The starting design is a helical minibinder of 74 residues, modelled against S-adenosylmethionine decarboxylase. Every structure and binding outcome here comes from prediction, and none has been measured.

Target sequence: MKNIAPQITRQRLLIEGFFTKEVTREVLRDYLFGVAGHLHLRTYGEPTIFSPAGMGKEENQGFDAFIPLIDSGISAYIWSKDKFFSIIIYTCKHFASEAAIAFTKEYFKSQEIEHMSF

Starting design: MKKTLEELEKELEEVYEKFEKLNKKRGFSLETLRMILEGDNEETQEQFLKSKDKKSQRLFRKMRRIQKKIKKLQ

Predicted starting complex, target first:
Amino acid sequence: MKNIAPQITRQRLLIEGFFTKEVTREVLRDYLFGVAGHLHLRTYGEPTIFSPAGMGKEENQGFDAFIPLIDSGISAYIWSKDKFFSIIIYTCKHFASEAAIAFTKEYFKSQEIEHMSF
Amino acid sequence: MKKTLEELEKELEEVYEKFEKLNKKRGFSLETLRMILEGDNEETQEQFLKSKDKKSQRLFRKMRRIQKKIKKLQ
């Protein structure tokens, strides 16, 4: 990919894998604050977490989530039936990718996890 | 009287168990919590705590203090 704005700092990390613990709205909220906290990334608002399933069924369908950071944001997508997560960390500030991956693997108790910087 | 690293680690684990019990074991593992505390991101930690009950907030802040003491011994 051509860098058409080399003067603008950007770091992007995709982390995907399978979780082995139940993921609820609260579990996902805690993840978003936790990973930002571990990476020294500052938050300034509550995450937005959507599920089309409505109340009482979120764990069976999934979640679309975003937490705003002072330095950009973190998106998370959960497929509850497949036990699959896909997470994008997008910052204008440097963060330790290996720390993000380790935190995510531990939090979701994942045995199968992949990542890509882009 | 100063506590040893071993005593501080034991204290951290005891407070963690109380914290986890209040969160019905659906929160952070001890290892995940250590990662968060090592991040030393108090501003983000306080935003995280806003939705937790006051007892959970106090226990978390106690763990943060214990972790700082552990770090000073290392």
């Amino acid at each position: 990919m051509k860098n058409i704005a080399p003067q603008i700092t950007r770091q992007r990390l995709l982390i995907e894998g399978f979780f082995t613990k139940e993921v609820t709205r609260e579990v996902l909220r805690d993840y978003l604050f936790g990973v930002a906290g571990h990476l020294h990334l500052r938050t300034y608002g509550e995450p937005t977490i959507f599920s089309p399933a409505g109340m009482g069924k979120e764990e069976n369908q999934g979640f679309d989530a975003f937490i705003p950071l002072i330095d950009s944001g973190i998106s998370a997508y959960i497929w509850s039936k497949d036990k699959f997560f896909s997470i994008i960390i997008y910052t204008c500030k440097h963060f330790a990718s290996e720390a993000a991956i380790a935190f995510t693997k531990e939090y979701f108790k994942s045995q199968e996890i992949e990542h890509m910087s882009f | 009287m100063k506590k040893t690293l071993e005593e501080l680690e034991k204290e951290l684990e005891e407070v963690y168990e109380k914290f986890e019990k209040l969160n019905k074991k659906r929160g952070f593992s001890l290892e995940t919590l250590r990662m968060i505390l090592e991040g030393d991101n108090e501003e983000t930690q306080e935003q995280f705590l806003k939705s937790k009950d006051k007892k959970s907030q106090r226990l978390f802040r106690k763990m943060r203090r214990i972790q700082k003491k552990i770090k000073k011994l290392q």

The binder lays its second and third helices and their flanking loops across the target. Binder Phe28, Thr32, Met35 and Ile36 cover a patch formed by target Gly34, His38, Phe103 and Tyr107. Binder Gln47 and Phe48 meet target Phe33, while Asn41, Thr44 and Gln47 hydrogen-bond to the target loop that carries Leu41 and Thr43. Binder Ser51 and Lys52 face the target's charged Glu26, Arg29 and Asp30.

Each design makes substitutions in the parent, meaning the best binder so far, and is compared with it.

## Design 1

Do Met35Tyr and Ser51Pro hurt binding?

Prediction: Yes, badly. In the parent, Met35 rests against target His38, Phe103 and Glu106, and Ser51 hydrogen-bonds to target Arg29. The variant cannot be placed reliably. A rigid ring may fit poorly, and proline both removes a hydroxyl and strains a helix, so either could be responsible.

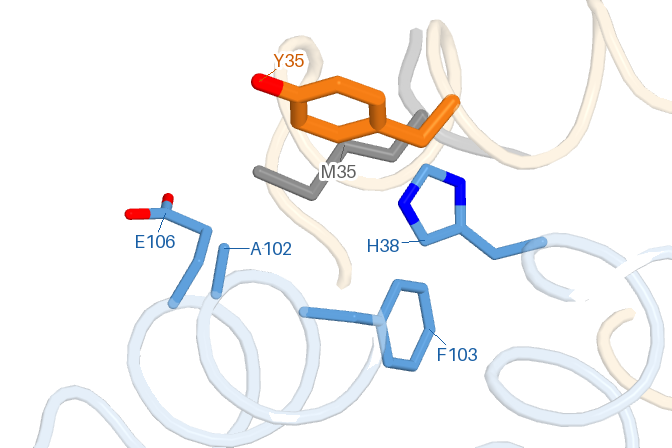
Met35Tyr, laid onto the parent's pose, with the old side chain gray, the new one orange, and target His38, Phe103 and Glu106 blue. The close-ups each come from a single predicted structure, whose polar contacts are dashed; a bond that most other predictions lack is treated as absent in the text.

## Design 2

Is binding up, down or flat after Ser29Met?

Prediction: Down. Ser29, in the loop before the second helix, hydrogen-bonds to target Glu106. Methionine has no hydroxyl to offer, a plausible cause, although the new pose is uncertain.

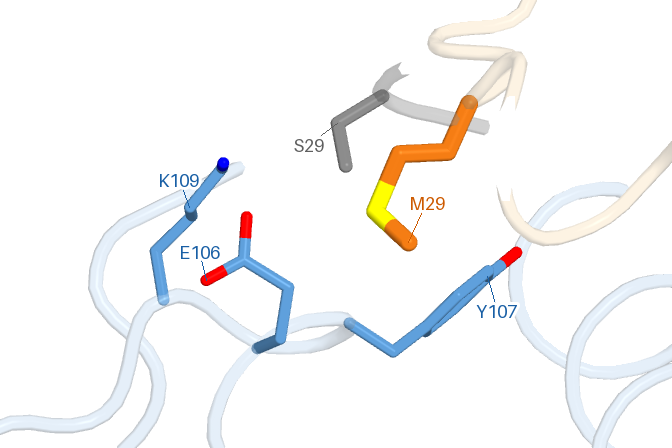
Ser29Met beside target Glu106, Tyr107 and Lys109.

## Design 3

Does Thr44Tyr leave the design binding better or worse than the parent?

Prediction: Worse. Thr44, in the third helix, touches target Gly37 and hydrogen-bonds to the backbone of target Leu41. No dependable pose emerges, but tyrosine may be too long for such a close approach.

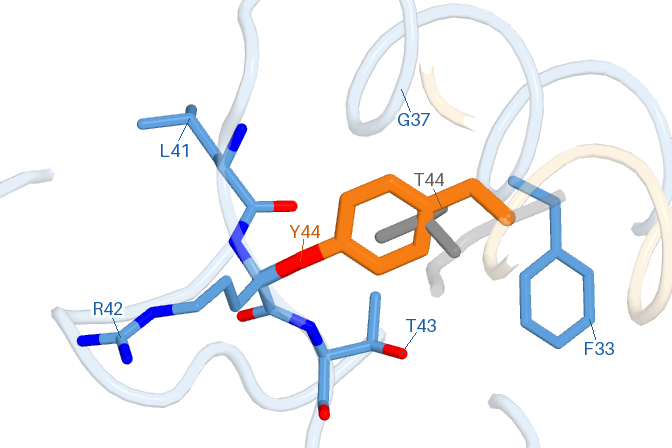
Thr44Tyr with target Gly37, Leu41 and Thr43.

## Design 4

If Lys52Arg is made, does binding suffer?

Prediction: Yes, severely. Lys52, in the loop after the third helix, forms salt bridges with target Glu26 and Asp30, close to target Arg29. Arginine's contacts are unresolved. It keeps the positive charge, so charge alone appears insufficient here.

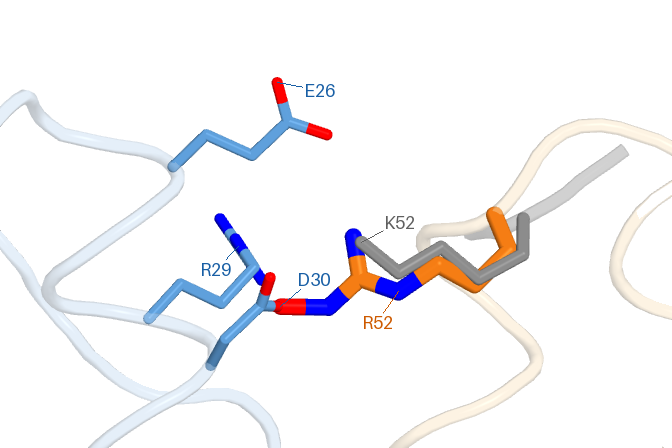
Lys52Arg near target Glu26, Arg29 and Asp30.

## Design 5

Does Phe28Asp give a better, worse or equivalent binder?

Prediction: A far worse binder. Loop residue Phe28 lies against target Asp30, Gly34 and Tyr107. The variant has no trustworthy placement, but aspartate probably gives up nonpolar contact while bringing a negative charge toward target Asp30.

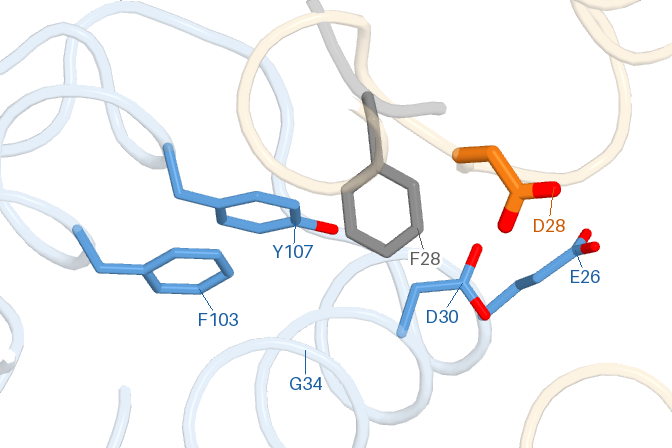
Phe28Asp, laid onto the parent's pose, with target Asp30, Gly34 and Tyr107.

## Design 6

Do Gly39Gln, Thr44Tyr and Gln47Ile hurt binding?

Prediction: Yes, greatly. In the parent, the Gly39 backbone bonds to target His40, while Gln47 lies against target Phe33 and Tyr44 and hydrogen-bonds to target Thr43. The new arrangement is unclear. Thr44Tyr alone costs less, so the other substitutions probably add harm, perhaps because isoleucine's side chain cannot hydrogen-bond.

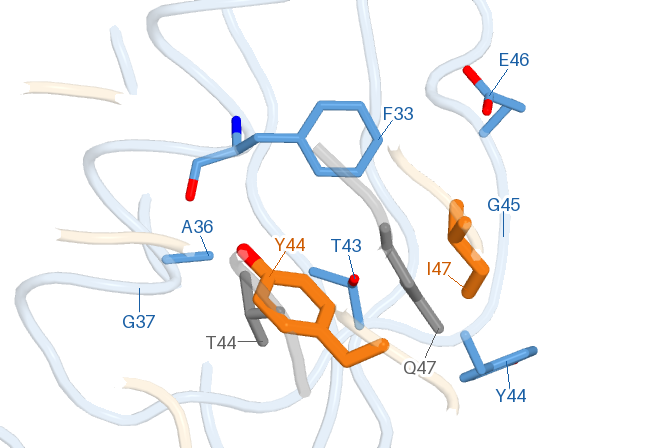
Gln47Ile and Thr44Tyr with target Phe33, Gly37, Thr43 and Tyr44.

## Design 7

Up, down or flat: where does binding go after Thr44Asp?

Prediction: Down. Aspartate cannot donate the hydrogen bond that threonine can offer the backbone of target Leu41. Its pose is uncertain, but with tyrosine also losing, the site seems to prefer a small, neutral side chain.

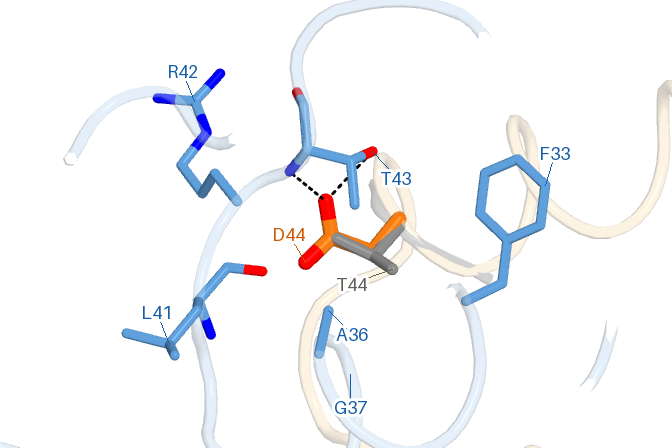
Thr44Asp beside target Gly37, Leu41 and Thr43.

## Design 8

Is binding better or worse than the parent's with Ser51Gln?

Prediction: Much worse. Ser51 hydrogen-bonds to target Arg29 from the end of the third helix. Glutamine is also polar, but its length may spoil that geometry. There is no reliable pose to check this against.

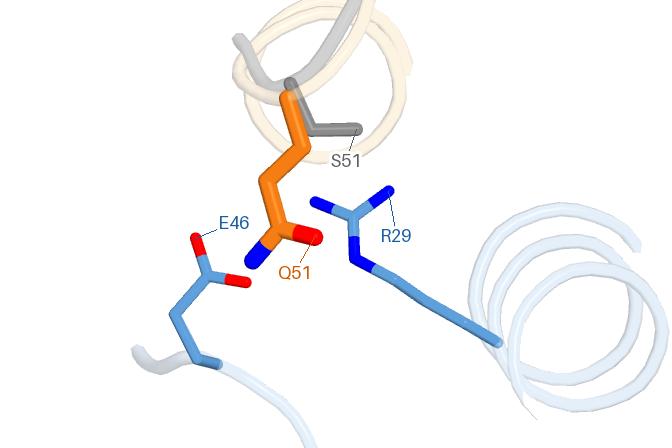
Ser51Gln near target Arg29 and Glu46.

## Design 9

If Glu20Gln, Asn41Ser and Ser51Asp are made, does binding suffer?

Prediction: Yes, heavily. Glu20, in the first helix, has no lasting target contact, while loop residue Asn41 reaches the backbone of target Leu41. Serine may fall short of that backbone. Asp51 might be expected to pair with target Arg29, but the variant's contacts are unresolved and the effects cannot be separated.

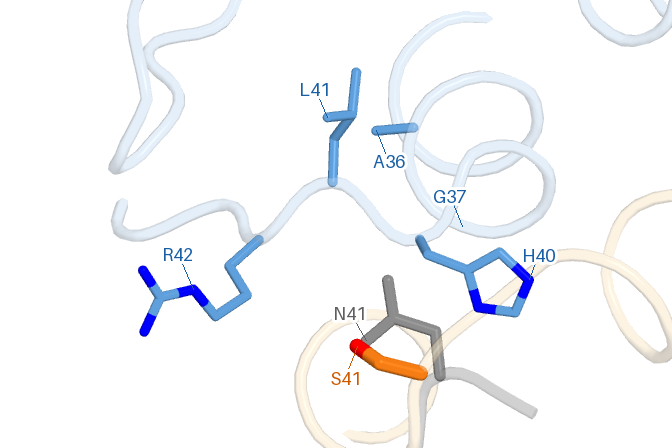
Asn41Ser, laid onto the parent's pose, with target Gly37, Leu41 and Arg42.

## Design 10

How does Met35Leu rate: better, worse or equivalent?

Prediction: Worse. Leucine stays hydrophobic, yet the design loses its well-defined pose. Methionine's flexible, unbranched chain may fit more easily against target His38 and Phe103 than leucine or tyrosine does.

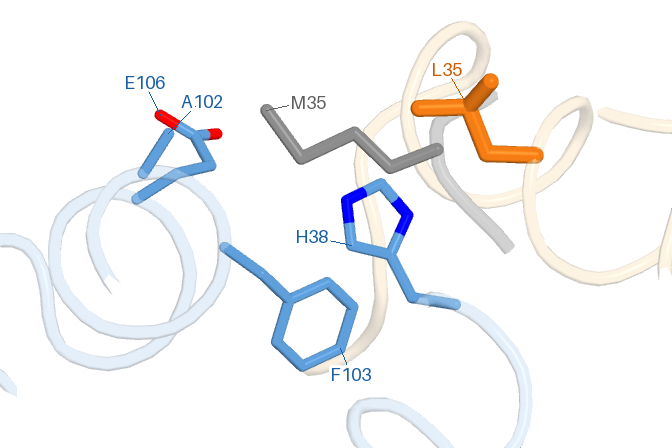
Met35Leu with target His38, Phe103 and Glu106.

## Design 11

Does Phe48Gln hurt binding?

Prediction: Yes, sharply. Phe48, in the third helix, presses against target Asp30 and Phe33. Where glutamine would sit is unclear, but a flexible polar chain is probably a poor replacement for a ring beside target Phe33.

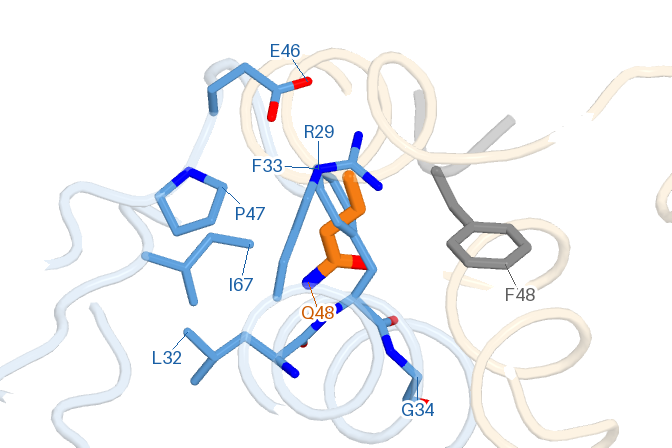
Phe48Gln, laid onto the parent's pose, with target Arg29, Phe33 and Gly34.

## Design 12

Is binding up, down or flat after Arg26Lys, Ile36Met and Phe48Trp?

Prediction: Down. In the parent, loop residue Arg26 only grazes target Lys21 and Val27, and Ile36 meets target Gly34 and Phe103. Tryptophan may crowd the site at target Phe33, but the pose is doubtful and no single substitution can be blamed.

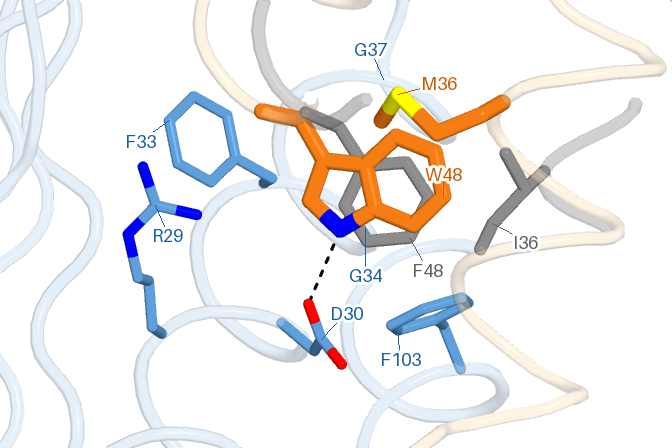
Phe48Trp and Ile36Met with target Asp30, Phe33, Gly34 and Phe103.

## Design 13

Does Lys68Arg leave binding better or worse than the parent's?

Prediction: Better. Position 68, in the fourth helix, makes no lasting target contact with either side chain. Elsewhere, the backbones of binder Arg26 and Gln47 gain hydrogen bonds to target Lys21 and Arg29, respectively, while binder Thr44 and Gln47 lose bonds to the target loop's backbone. These shifts do not clearly explain the gain. This design becomes the parent.

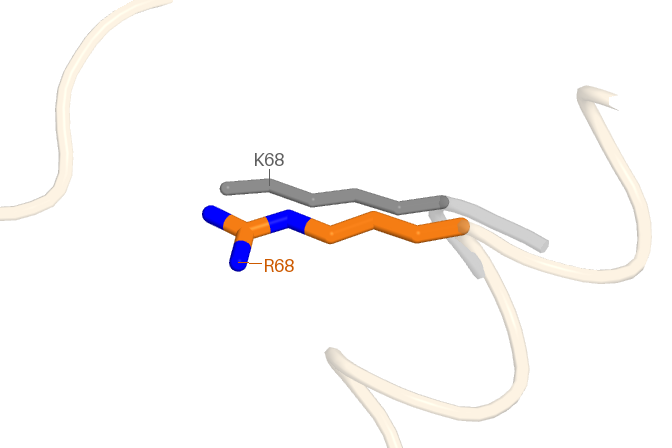
Lys68Arg, with no target residue near enough to draw.

## Design 14

If Phe28Ile, Thr32Ile and Lys52Tyr are made, does binding suffer?

Prediction: No, it improves. In the second helix, Ile32 keeps threonine's contacts with target Phe103 and Tyr107 and adds target Glu106. A nonpolar side chain plausibly suits those rings better. Tyr52 replaces the salt bridge to target Asp30 with a hydrogen bond and close packing, and removes a positive charge near target Arg29. Ile28 only brushes target Asp30, where phenylalanine sat firmly.

Binder Thr44 also gains hydrogen bonds to target Thr43, while binder Ser29 loses its bond to target Glu106. The credit cannot be divided, and all three substitutions carry forward.

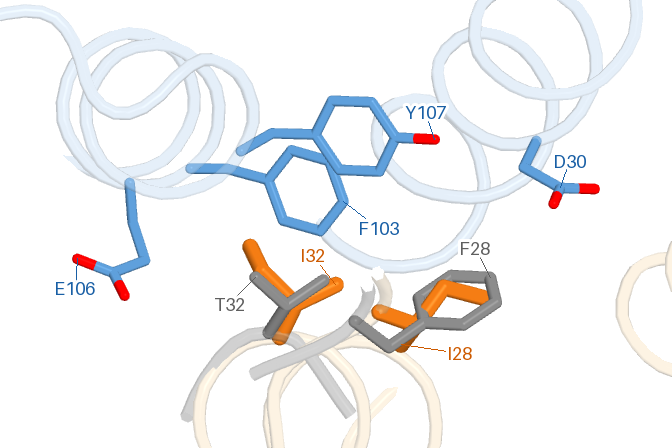
Thr32Ile and Phe28Ile with target Asp30, Phe103, Glu106 and Tyr107.

## Design 15

Do Ile36Met and Glu42Asp make a better, worse or equivalent binder?

Prediction: A better binder. Met36, in the second helix, touches target Gly34 and Phe103 just as isoleucine does. Position 42, in the third helix, has no stable target contact before or after. Binder Asn41 gains a bond to the backbone of target Leu41, but the contacts otherwise explain little. Both substitutions are kept, and the result suggests that Ile36Met was not the main problem in design 12.

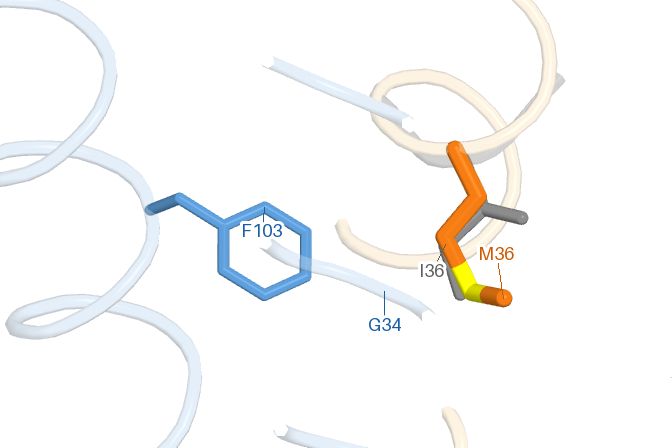
Ile36Met against target Gly34 and Phe103.

## Design 16

Does Phe48Tyr hurt binding?

Prediction: Yes, by a wide margin. The ring still lies against target Asp30 and Phe33, and its backbone still bonds to target Arg29. Nearby, however, binder Tyr52 loses its hydrogen bond to target Asp30, and binder Gln47 and Ser51 lose packing with target Thr43 and Arg29. A new salt bridge from binder Arg26 to target Glu26 does not compensate. The added hydroxyl may unsettle a snug nonpolar site, which would also fit the glutamine and tryptophan results.

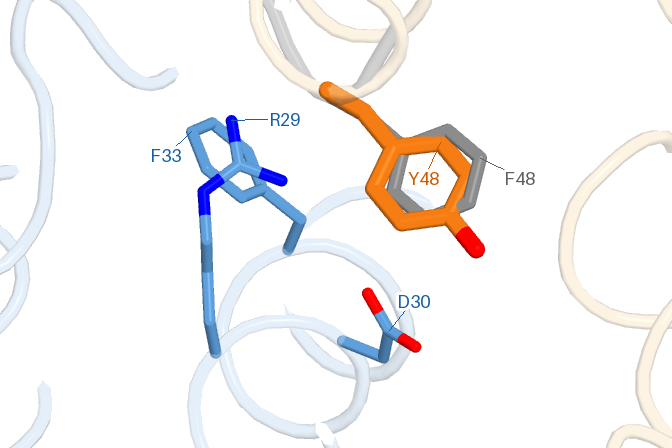
Phe48Tyr with target Arg29, Asp30 and Phe33.

## Design 17

With Ser51Leu and Tyr52Asn, is binding better or worse than the parent's?

Prediction: Far worse. Leu51 touches target Arg29, Phe33 and Glu46 but gives up serine's hydrogen bond to that arginine. Asn52 loses tyrosine's hold on target Asp30. The backbones of binder Gln47 and Phe48 also release target Arg29, suggesting that extra nonpolar contact cannot replace this polar network.

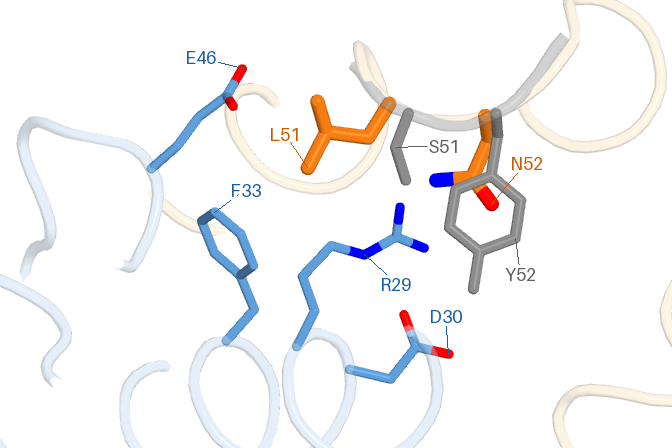
Ser51Leu and Tyr52Asn with target Arg29, Asp30, Phe33 and Glu46.

## Design 18

If Asp40Met is made, does binding suffer?

Prediction: No, it improves. Asp40, in the loop between the second and third helices, has no consistent target contact. Met40 settles against target Gly37, and their backbones form a hydrogen bond. Glycine leaves a helix surface exposed, and covering it probably outweighs the lost contacts of binder Asn41 with target Leu41 and binder Gln47 with target Tyr44. Met40 joins the parent.

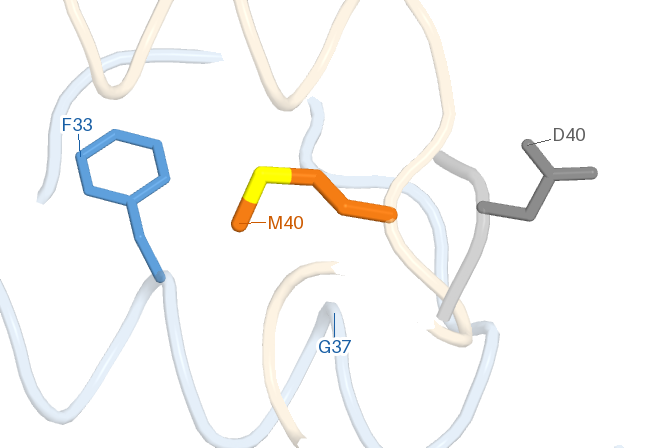
Asp40Met, with the old binder laid onto the new pose, beside target Phe33 and Gly37.

## Design 19

How does Asn41Glu rate: better, worse or equivalent?

Prediction: About equivalent. Asn41 now only skims target Arg42. Glutamate makes fuller contact but shows no salt bridge, which may be why the opposite charges bring no clear benefit. The parent keeps Asn41.

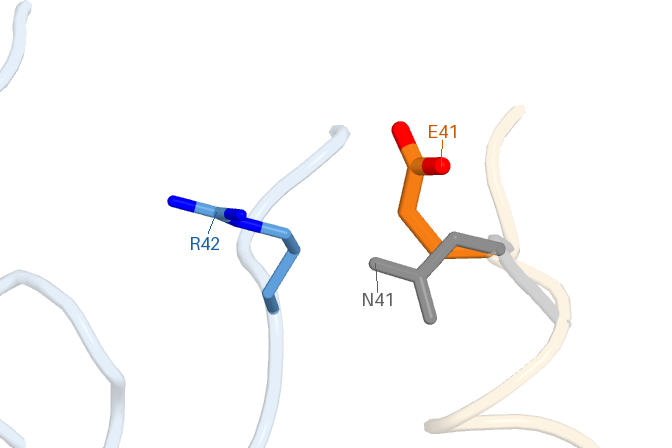
Asn41Glu beside target Arg42.

## What the target wants

The best binder is design 18, predicted to bind far better than the start, with a confidently modelled interface. It carries Phe28Ile, Thr32Ile, Ile36Met, Asp40Met, Glu42Asp, Lys52Tyr and Lys68Arg.

Final sequence: MKKTLEELEKELEEVYEKFEKLNKKRGISLEILRMMLEGMNDETQEQFLKSYDKKSQRLFRKMRRIQRKIKKLQ

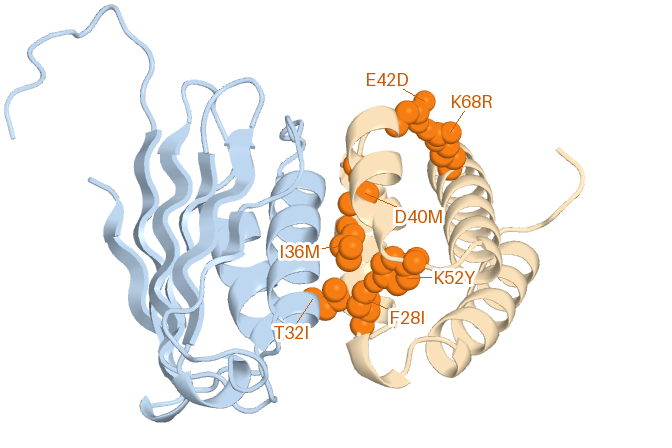
The final complex, with the target pale blue, the binder pale orange, and side chains changed from the start as orange spheres.

The predictions favor nonpolar cover over target Gly34, Gly37, His38, Phe103 and Tyr107, supplied by binder Ile32, Met35, Met36 and Met40, and a plain phenylalanine at binder position 48 against target Phe33. Single substitutions support Met35, Met40 and Phe48, whereas Ile32 and Met36 are favored only in combinations.

Around this core, they favor neutral hydrogen-bonding side chains: binder Thr44 and Gln47 for target Thr43, a small Ser51 for target Arg29 and, on combined evidence, Tyr52 for target Asp30. Binder Arg68 is also favored, for no evident reason.

The predictions argue against aspartate at binder positions 28 and 44, larger side chains at 29, 44 and 51, and trusting a swap because it looks conservative: Met35Leu, Phe48Tyr and Lys52Arg each weaken predicted binding.